Ribosomal protein bL21 from Chloroflexota poses a mixed chemical problem. The site lies mostly on β-strands, where aliphatic and aromatic side chains sit among charged groups, amides and exposed backbone. A partner has to cover that surface while paying for the water it strips from the polar atoms.

Target sequence: MEYAIIQTGGKQYRVQPGDLITVEKLEGDEGSTVELDQVLLIAKDSNVSIGQPMVQGAKVVAEVAQQGRADKVIVFKYKPKTRYHVKNGHRQSVTKLSIKQIVAEGESPQAPKRRKRATNGA

Starting minibinder, 68 residues: GPGGEPIDYSWAITERELRELMRLVRASPDFDRYDRELRQMLRGLREGRNVDVVRYAMRQQLEELRQQ

Predicted starting complex, target first:
Amino acid sequence: MEYAIIQTGGKQYRVQPGDLITVEKLEGDEGSTVELDQVLLIAKDSNVSIGQPMVQGAKVVAEVAQQGRADKVIVFKYKPKTRYHVKNGHRQSVTKLSIKQIVAEGESPQAPKRRKRATNGA
Amino acid sequence: GPGGEPIDYSWAITERELRELMRLVRASPDFDRYDRELRQMLRGLREGRNVDVVRYAMRQQLEELRQQ
Repeated sequence: MEYAIIQTGGKQYRVQPGDLITVEKLEGDEGSTVELDQVLLIAKDSNVSIGQPMVQGAKVVAEVAQQGRADKVIVFKYKPKTRYHVKNGHRQSVTKLSIKQIVAEGESPQAPKRRKRATNGA
Repeated sequence: GPGGEPIDYSWAITERELRELMRLVRASPDFDRYDRELRQMLRGLREGRNVDVVRYAMRQQLEELRQQ
């Protein structure tokens, strides 16, 4: 099974191609492509890559499905010492992402790694 | 898909569950895949790399194997 663990907005998400996730707001028009490069772990092609803390050369390609607000969350806080009450709803700006592809190390544009050259193991 | 919530690490794999995972990997018809993945995760733990994330990934593999 193919998946990645990414970090965005101070939170981590397990993602697979075809997933729809809602994250803290990211820049980008609806329909545009976003590359999520804070990848903590990739499980792909019977291989697990673990970052320190990020997996170098890895990214998750996503499409911005929607820019919007989260469902209204009623935040009730009571502070007995100060008798301060906050009961206004707060809606965070969020971005819905449609996960398209997990790109592992070795698909970097820097070097031609598609040809096999390791005959001597060095 | 039904995923999409932030990861909650409070139920990451325990030592007992890791032993169960190792048993299930050995019994799996897809041993080569799971064994490779497990060995890479165990290496990550030995090296101290993203330990909570690795424990979560091990639990994901355990849950997958339990469903077989």

All structures and outcomes here were computed, so a prediction rather than an assay decided each verdict. Each design was made from, and compared with, the best one so far, called the template.

## Design 1: V53M

Where V53M was made, predicted affinity slipped. Val53, in binder helix 3, had nestled against target Ile5, Leu40 and Leu41. Methionine lost Leu41, and binder Asn50 lost its hydrogen bond to the target Leu40 backbone. The compact valine probably fitted this patch better.

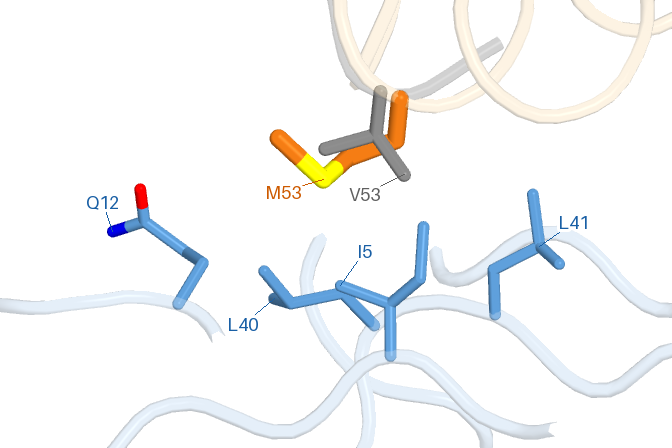
V53M beside target Ile5, Gln12, Leu40 and Leu41, with the old side chain gray, the new one orange and target residues blue. Each close-up shows one of several predicted models, with close polar atoms joined by dashes; the description keeps to bonds found in a majority of the models.

## Design 2: E5P

With E5P, modelled binding held steady, and the template stayed. Both residues only grazed target Tyr13 from the binder's N-terminal loop, so there was apparently little to gain or lose.

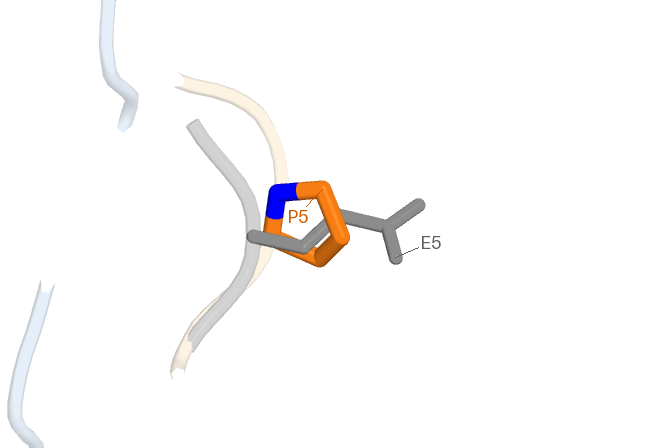
E5P, with no target residue close enough to draw.

## Design 3: R36N

The R36N variant was predicted to bind better and became the template. Arg36, in binder helix 2, had only brushed target Ser46, whereas asparagine hydrogen-bonded to its backbone. That bond may have outweighed two lost contacts, binder Ile7 with target Arg14 and binder Ala57 with target Leu41.

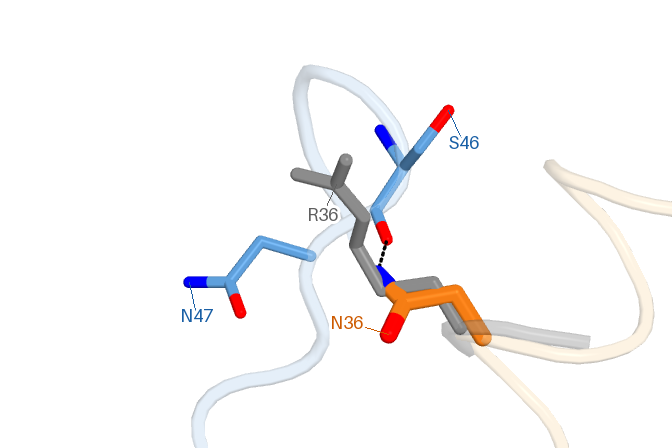
R36N beside target Ser46 and Asn47.

## Design 4: N36Q

For N36Q, computed affinity fell sharply. Glutamine kept the bond to the target Ser46 backbone, and binder Ile7 regained target Arg14, so the contacts did not explain the drop. The extra methylene may have made the same bond harder to accommodate.

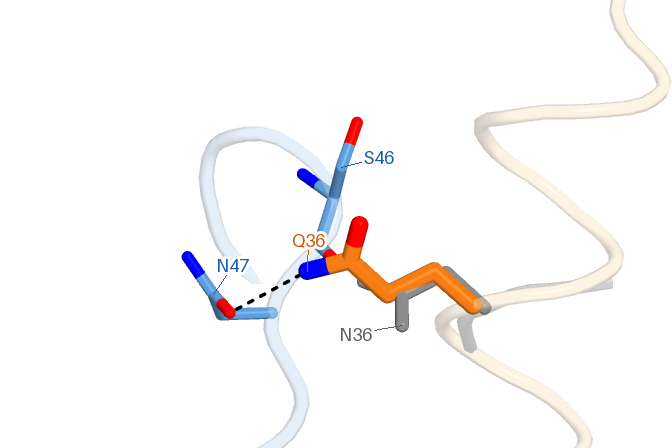
N36Q beside target Ser46 and Asn47.

## Design 5: G4N+V54L+E64Y

G4N+V54L+E64Y disfavored predicted binding. In the binder's N-terminal loop, Asn4 bonded to the target Leu20 backbone and touched Ile21. In helix 3, Leu54 kept target Ile50 and Tyr64 settled against target Met1. Despite the additions, binder Gln40 lost its hydrogen bond to target Asn47, a possible cost that could not be traced to any one change.

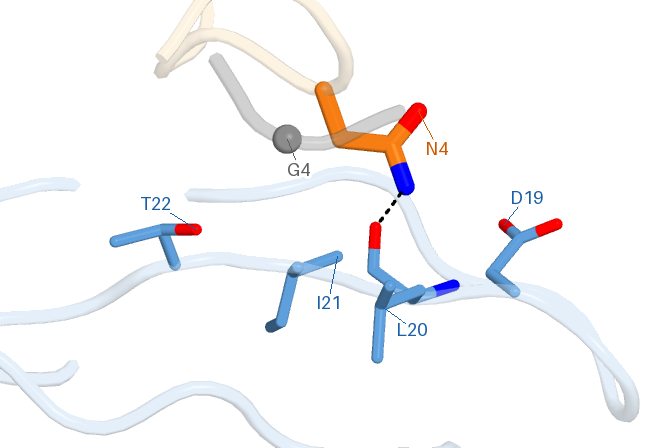
G4N beside target Asp19, Leu20, Ile21 and Thr22.

## Design 6: E37W+R49P+V53M

E37W+R49P+V53M severely compromised modelled affinity. Trp37 in binder helix 2 kept target Val48 but lost Ser46, and proline at loop position 49 gave up arginine's hydrogen bond to the target Ile50 backbone. Binder Gln40 also lost its bonds to target Asn47 and Val48. Met53 retained valine's partners this time, so the lost polar contacts were a plausible cause, though V53M had also hurt alone.

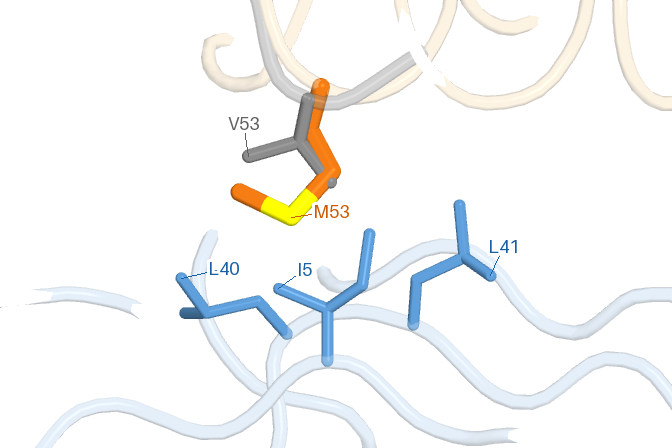
V53M beside target Ile5, Leu40 and Leu41.

## Design 7: R33S

Where R33S was made, predicted affinity was preserved, and the template kept arginine. This helix 2 position traded packing against target Ser46 for a hydrogen bond to it, apparently an even exchange.

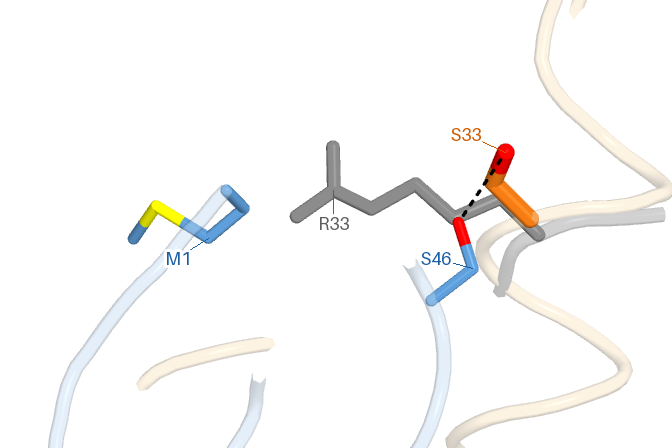
R33S beside target Met1 and Ser46.

## Design 8: Q60V

With Q60V, computed binding improved greatly, and the change was carried forward. Gln60 in binder helix 3 had leaned on target Arg14. Valine kept that contact and added target Tyr3, while binder Ala57 regained target Leu41. A small nonpolar group probably suited the surface formed by the tyrosine ring and arginine's aliphatic stem.

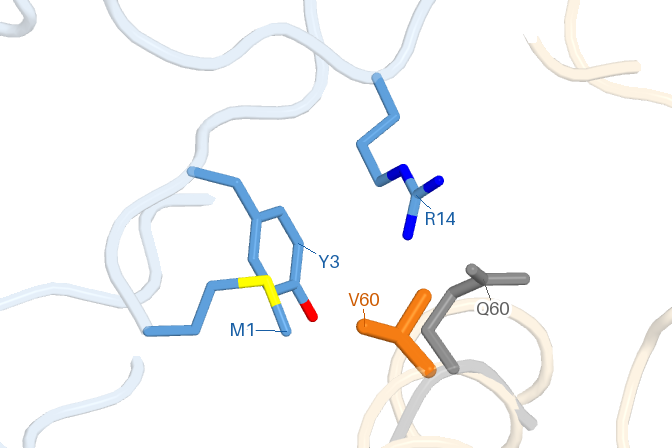
Q60V beside target Met1, Tyr3 and Arg14.

## Design 9: R33P

The R33P variant was predicted to bind worse. Binder position 33 let go of target Ser46, binder Asn36 and Gln40 lost their respective bonds to target Ser46 and Asn47, and binder Tyr56 left target Ile5. A new bond from Gln40 to the Ser46 backbone and a salt bridge from binder Glu64 to target Arg14 did not compensate. Since serine was tolerated, proline probably disturbed helix 2.

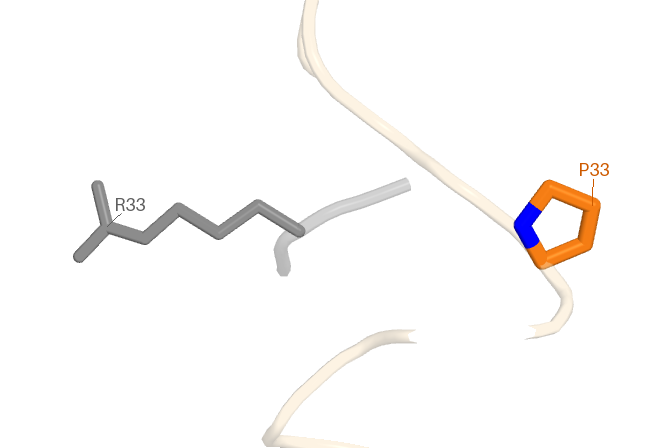
R33P, with the old binder laid onto the new pose and no target residue close enough to draw.

## Design 10: Y9L

For Y9L, expected affinity stayed level, and the template was unchanged. Tyr9 in the binder's loop had hydrogen-bonded to target Gln12, which leucine hardly reached. That bond seemed to be worth little, as is common when water can replace a partner.

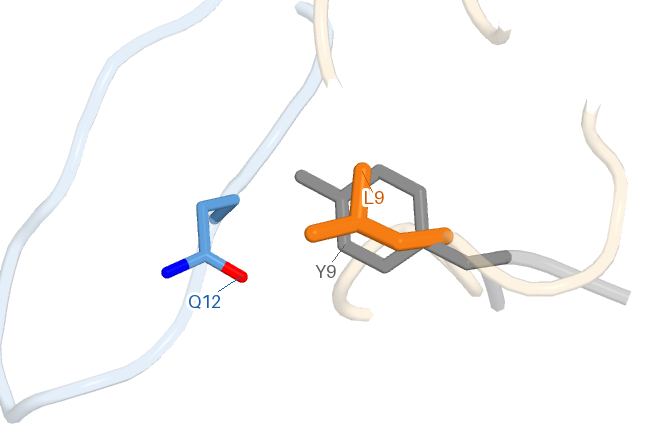
Y9L beside target Gln12.

## Design 11: G4L+I7Y+Y9T

G4L+I7Y+Y9T strongly disfavored modelled binding. Binder Ile7 had touched target Ile5, Gln12, Tyr13 and Arg14 and shared a backbone hydrogen bond with Gln12. Now the pose shifted, none of the changed loop residues held a steady contact, and binder Pro6 lost target Lys11 and Tyr13. Tyrosine may have been too bulky at position 7, but it was not tested alone.

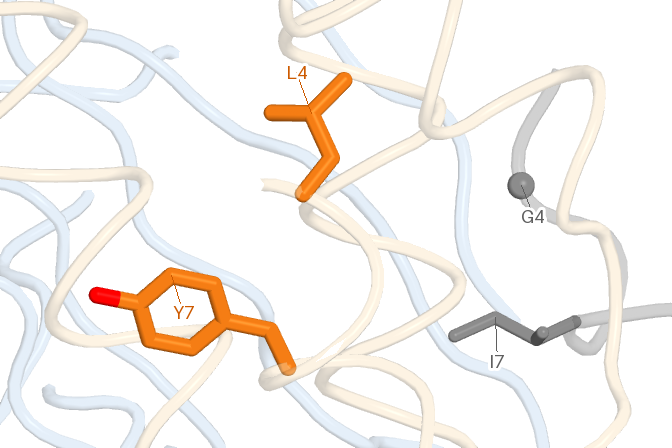
I7Y and G4L, with the old binder laid onto the new pose and no target residue close enough to draw.

## Design 12: V60E

V60E badly compromised predicted affinity. Glutamate formed a salt bridge with target Arg14 but lost valine's contact with target Tyr3. Both glutamine and glutamate thus trailed valine by a wide margin, suggesting that nonpolar packing mattered more here than pairing charges.

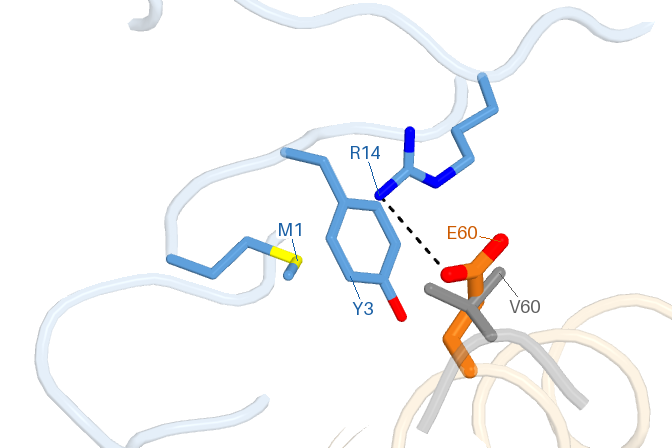
V60E beside target Met1, Tyr3 and Arg14.

## Design 13: I7V+R33L+M41E

Where I7V+R33L+M41E was made, computed affinity plunged. The binder could not be placed reliably, so no new contacts could be read. Trimming its Ile7, or putting a charge where its Met41 had covered target Val48, might have contributed, but neither could be separated from R33L.

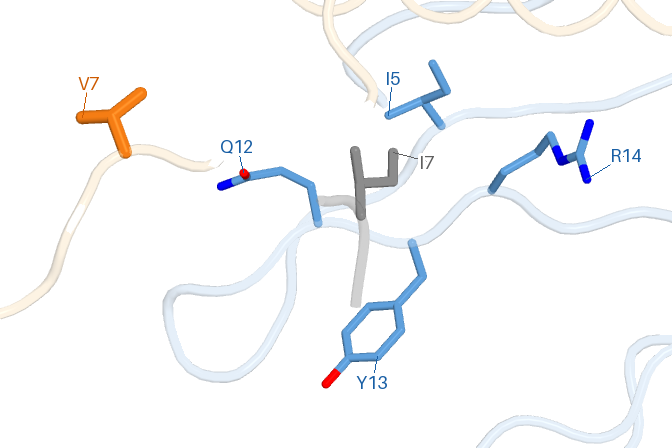
I7V, with the variant laid onto the earlier pose beside target Ile5, Gln12, Tyr13 and Arg14.

## Design 14: G4D+N50D+A57E

With G4D+N50D+A57E, predicted binding deteriorated steeply, leaving no trustworthy pose. Asn50, in the loop before binder helix 3, had bonded to the backbone of target Leu40, Gly51 and Pro53, and an aspartate side chain cannot donate hydrogen bonds as the amide does. A57E also put a charge where alanine had met target Leu41. Both were plausible causes, though no change was isolated.

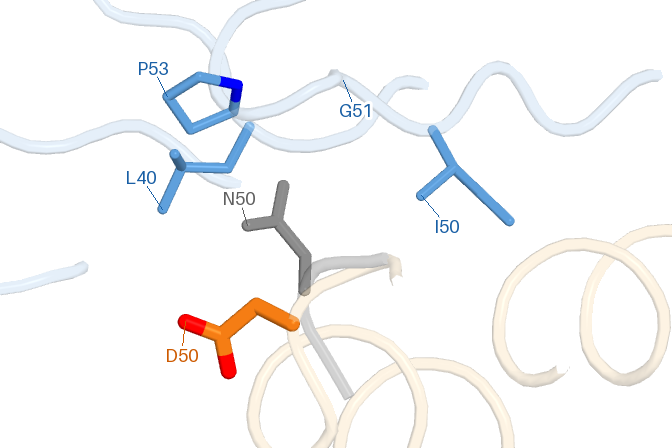
N50D, with the variant laid onto the earlier pose beside target Leu40, Ile50, Gly51 and Pro53.

## Design 15: I7Q

The I7Q variant was modelled to bind far worse. Glutamine kept the backbone bond to target Gln12 and the contacts with Gln12, Tyr13 and Arg14, but lost target Ile5. Binder Gln40 gained a bond to the target Ser46 backbone, to no avail. Hydrophobic packing against Ile5 therefore looked central to isoleucine's role.

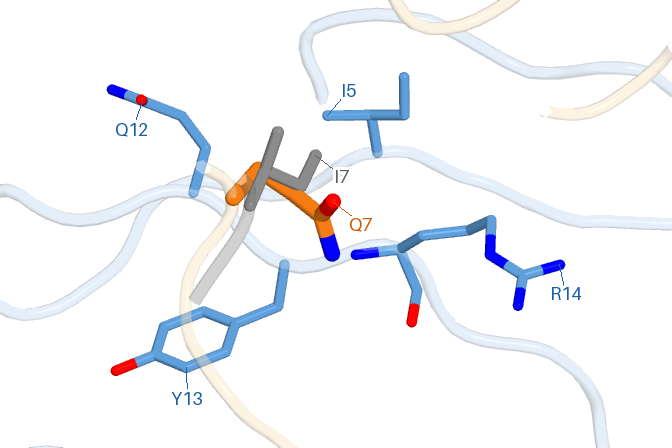
I7Q beside target Ile5, Gln12, Tyr13 and Arg14.

## Design 16: A27R+N36R+L65V

For A27R+N36R+L65V, predicted affinity rose, and all three changes entered the template. Binder positions 27 (helix 1) and 65 (helix 3) had no steady target contact before or after. The restored Arg36 gave up asparagine's backbone bond and only skimmed target Ser46 and Asn47. The contacts did not explain the gain. As asparagine had earlier beaten arginine, the other changes may have acted indirectly through the binder's fold.

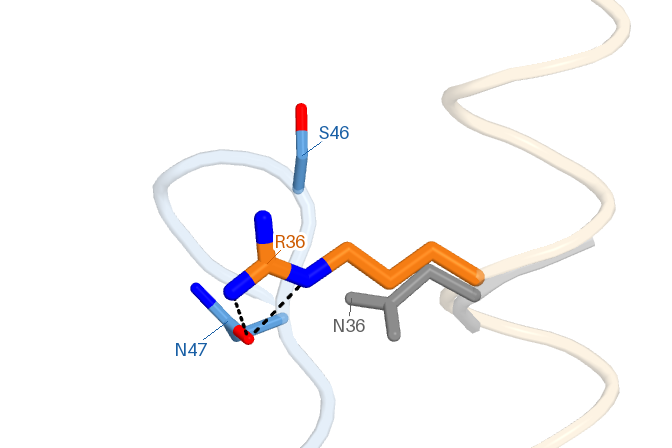
N36R beside target Ser46 and Asn47.

## Design 17: G1P+M22E+D52P

G1P+M22E+D52P had a neutral influence on computed binding and was not kept. The binder's first residue moved from grazing target Leu20 to grazing target Asp71, and binder Tyr9 gained packing against target Gln12. Positions 22 (helix 1) and 52 (helix 3) still made no steady target contact, which probably explained the tolerance.

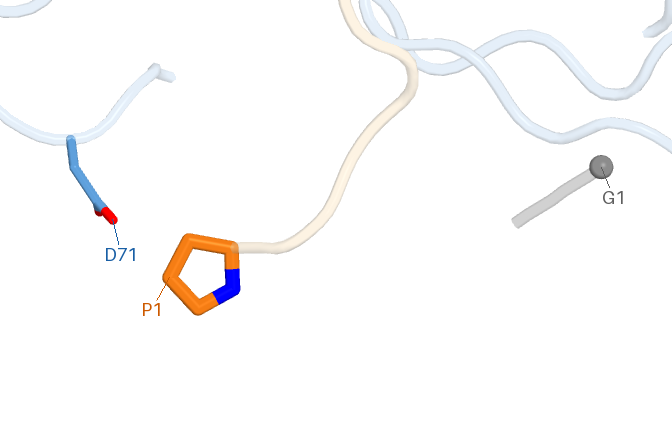
G1P near target Asp71, with the old binder laid onto the new pose.

## Design 18: A57W

A57W heavily compromised expected affinity. Alanine in binder helix 3 had touched only target Leu41, while tryptophan also reached target Tyr3, Ile5 and Ala43. Binder Tyr9 gained packing against target Gln12, but binder Ile7 lost target Arg14 and binder Met41 lost target Val48. The large ring probably wedged other parts of the interface apart.

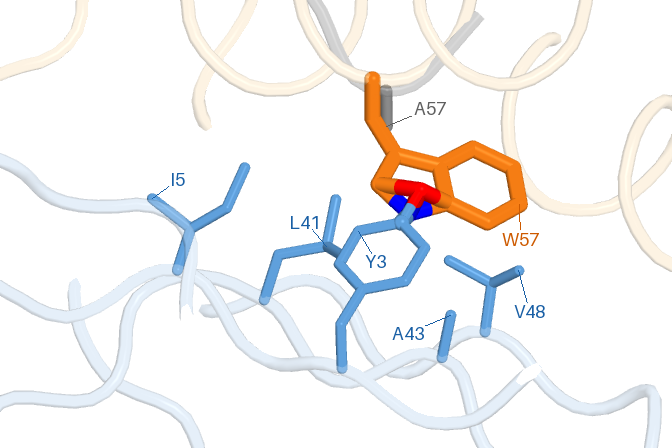
A57W beside target Tyr3, Ile5, Leu41, Ala43 and Val48.

## The resulting binder

Design 16 was the best overall and was predicted to bind far better than the start. With position 36 back to arginine, its net changes were A27R+Q60V+L65V, and its interface was modelled with confidence.

Final sequence: GPGGEPIDYSWAITERELRELMRLVRRSPDFDRYDRELRQMLRGLREGRNVDVVRYAMRVQLEEVRQQ

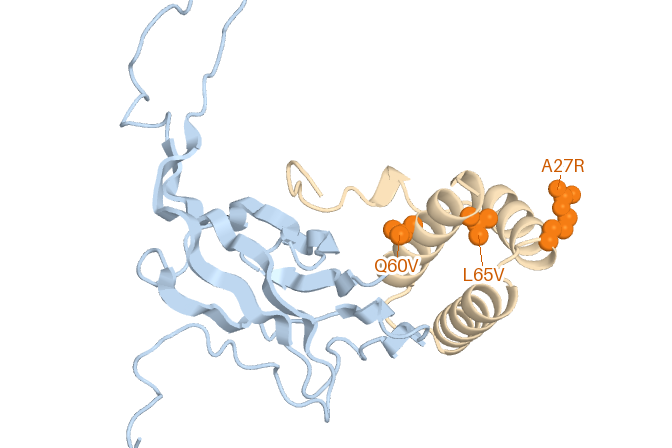
The final complex, with the target pale blue, the binder pale orange and side chains that differ from the start as orange spheres.

The predictions favored compact nonpolar side chains against the target's strands: binder Ile7 against Ile5 and the Gln12 to Arg14 stretch, Val53 against Ile5, Leu40 and Leu41, Ala57 against Leu41, and Val60 against Tyr3 and Arg14. The best design also kept binder Met41 over target Val48, and the amides of binder Gln40 and Asn50 bonded to the target backbone, although none of these three was changed alone. Binder positions 5, 9 and 33 each tolerated a substitution.

The things to avoid in the binder were extra bulk at 53 or 57, polar side chains at 7 or 60, glutamine at 36, proline at 33 and, less certainly, acids at 41, 50 or 57. On this surface, the predictions favored a close fit that preserved the existing contacts over a bigger side chain or an added salt bridge.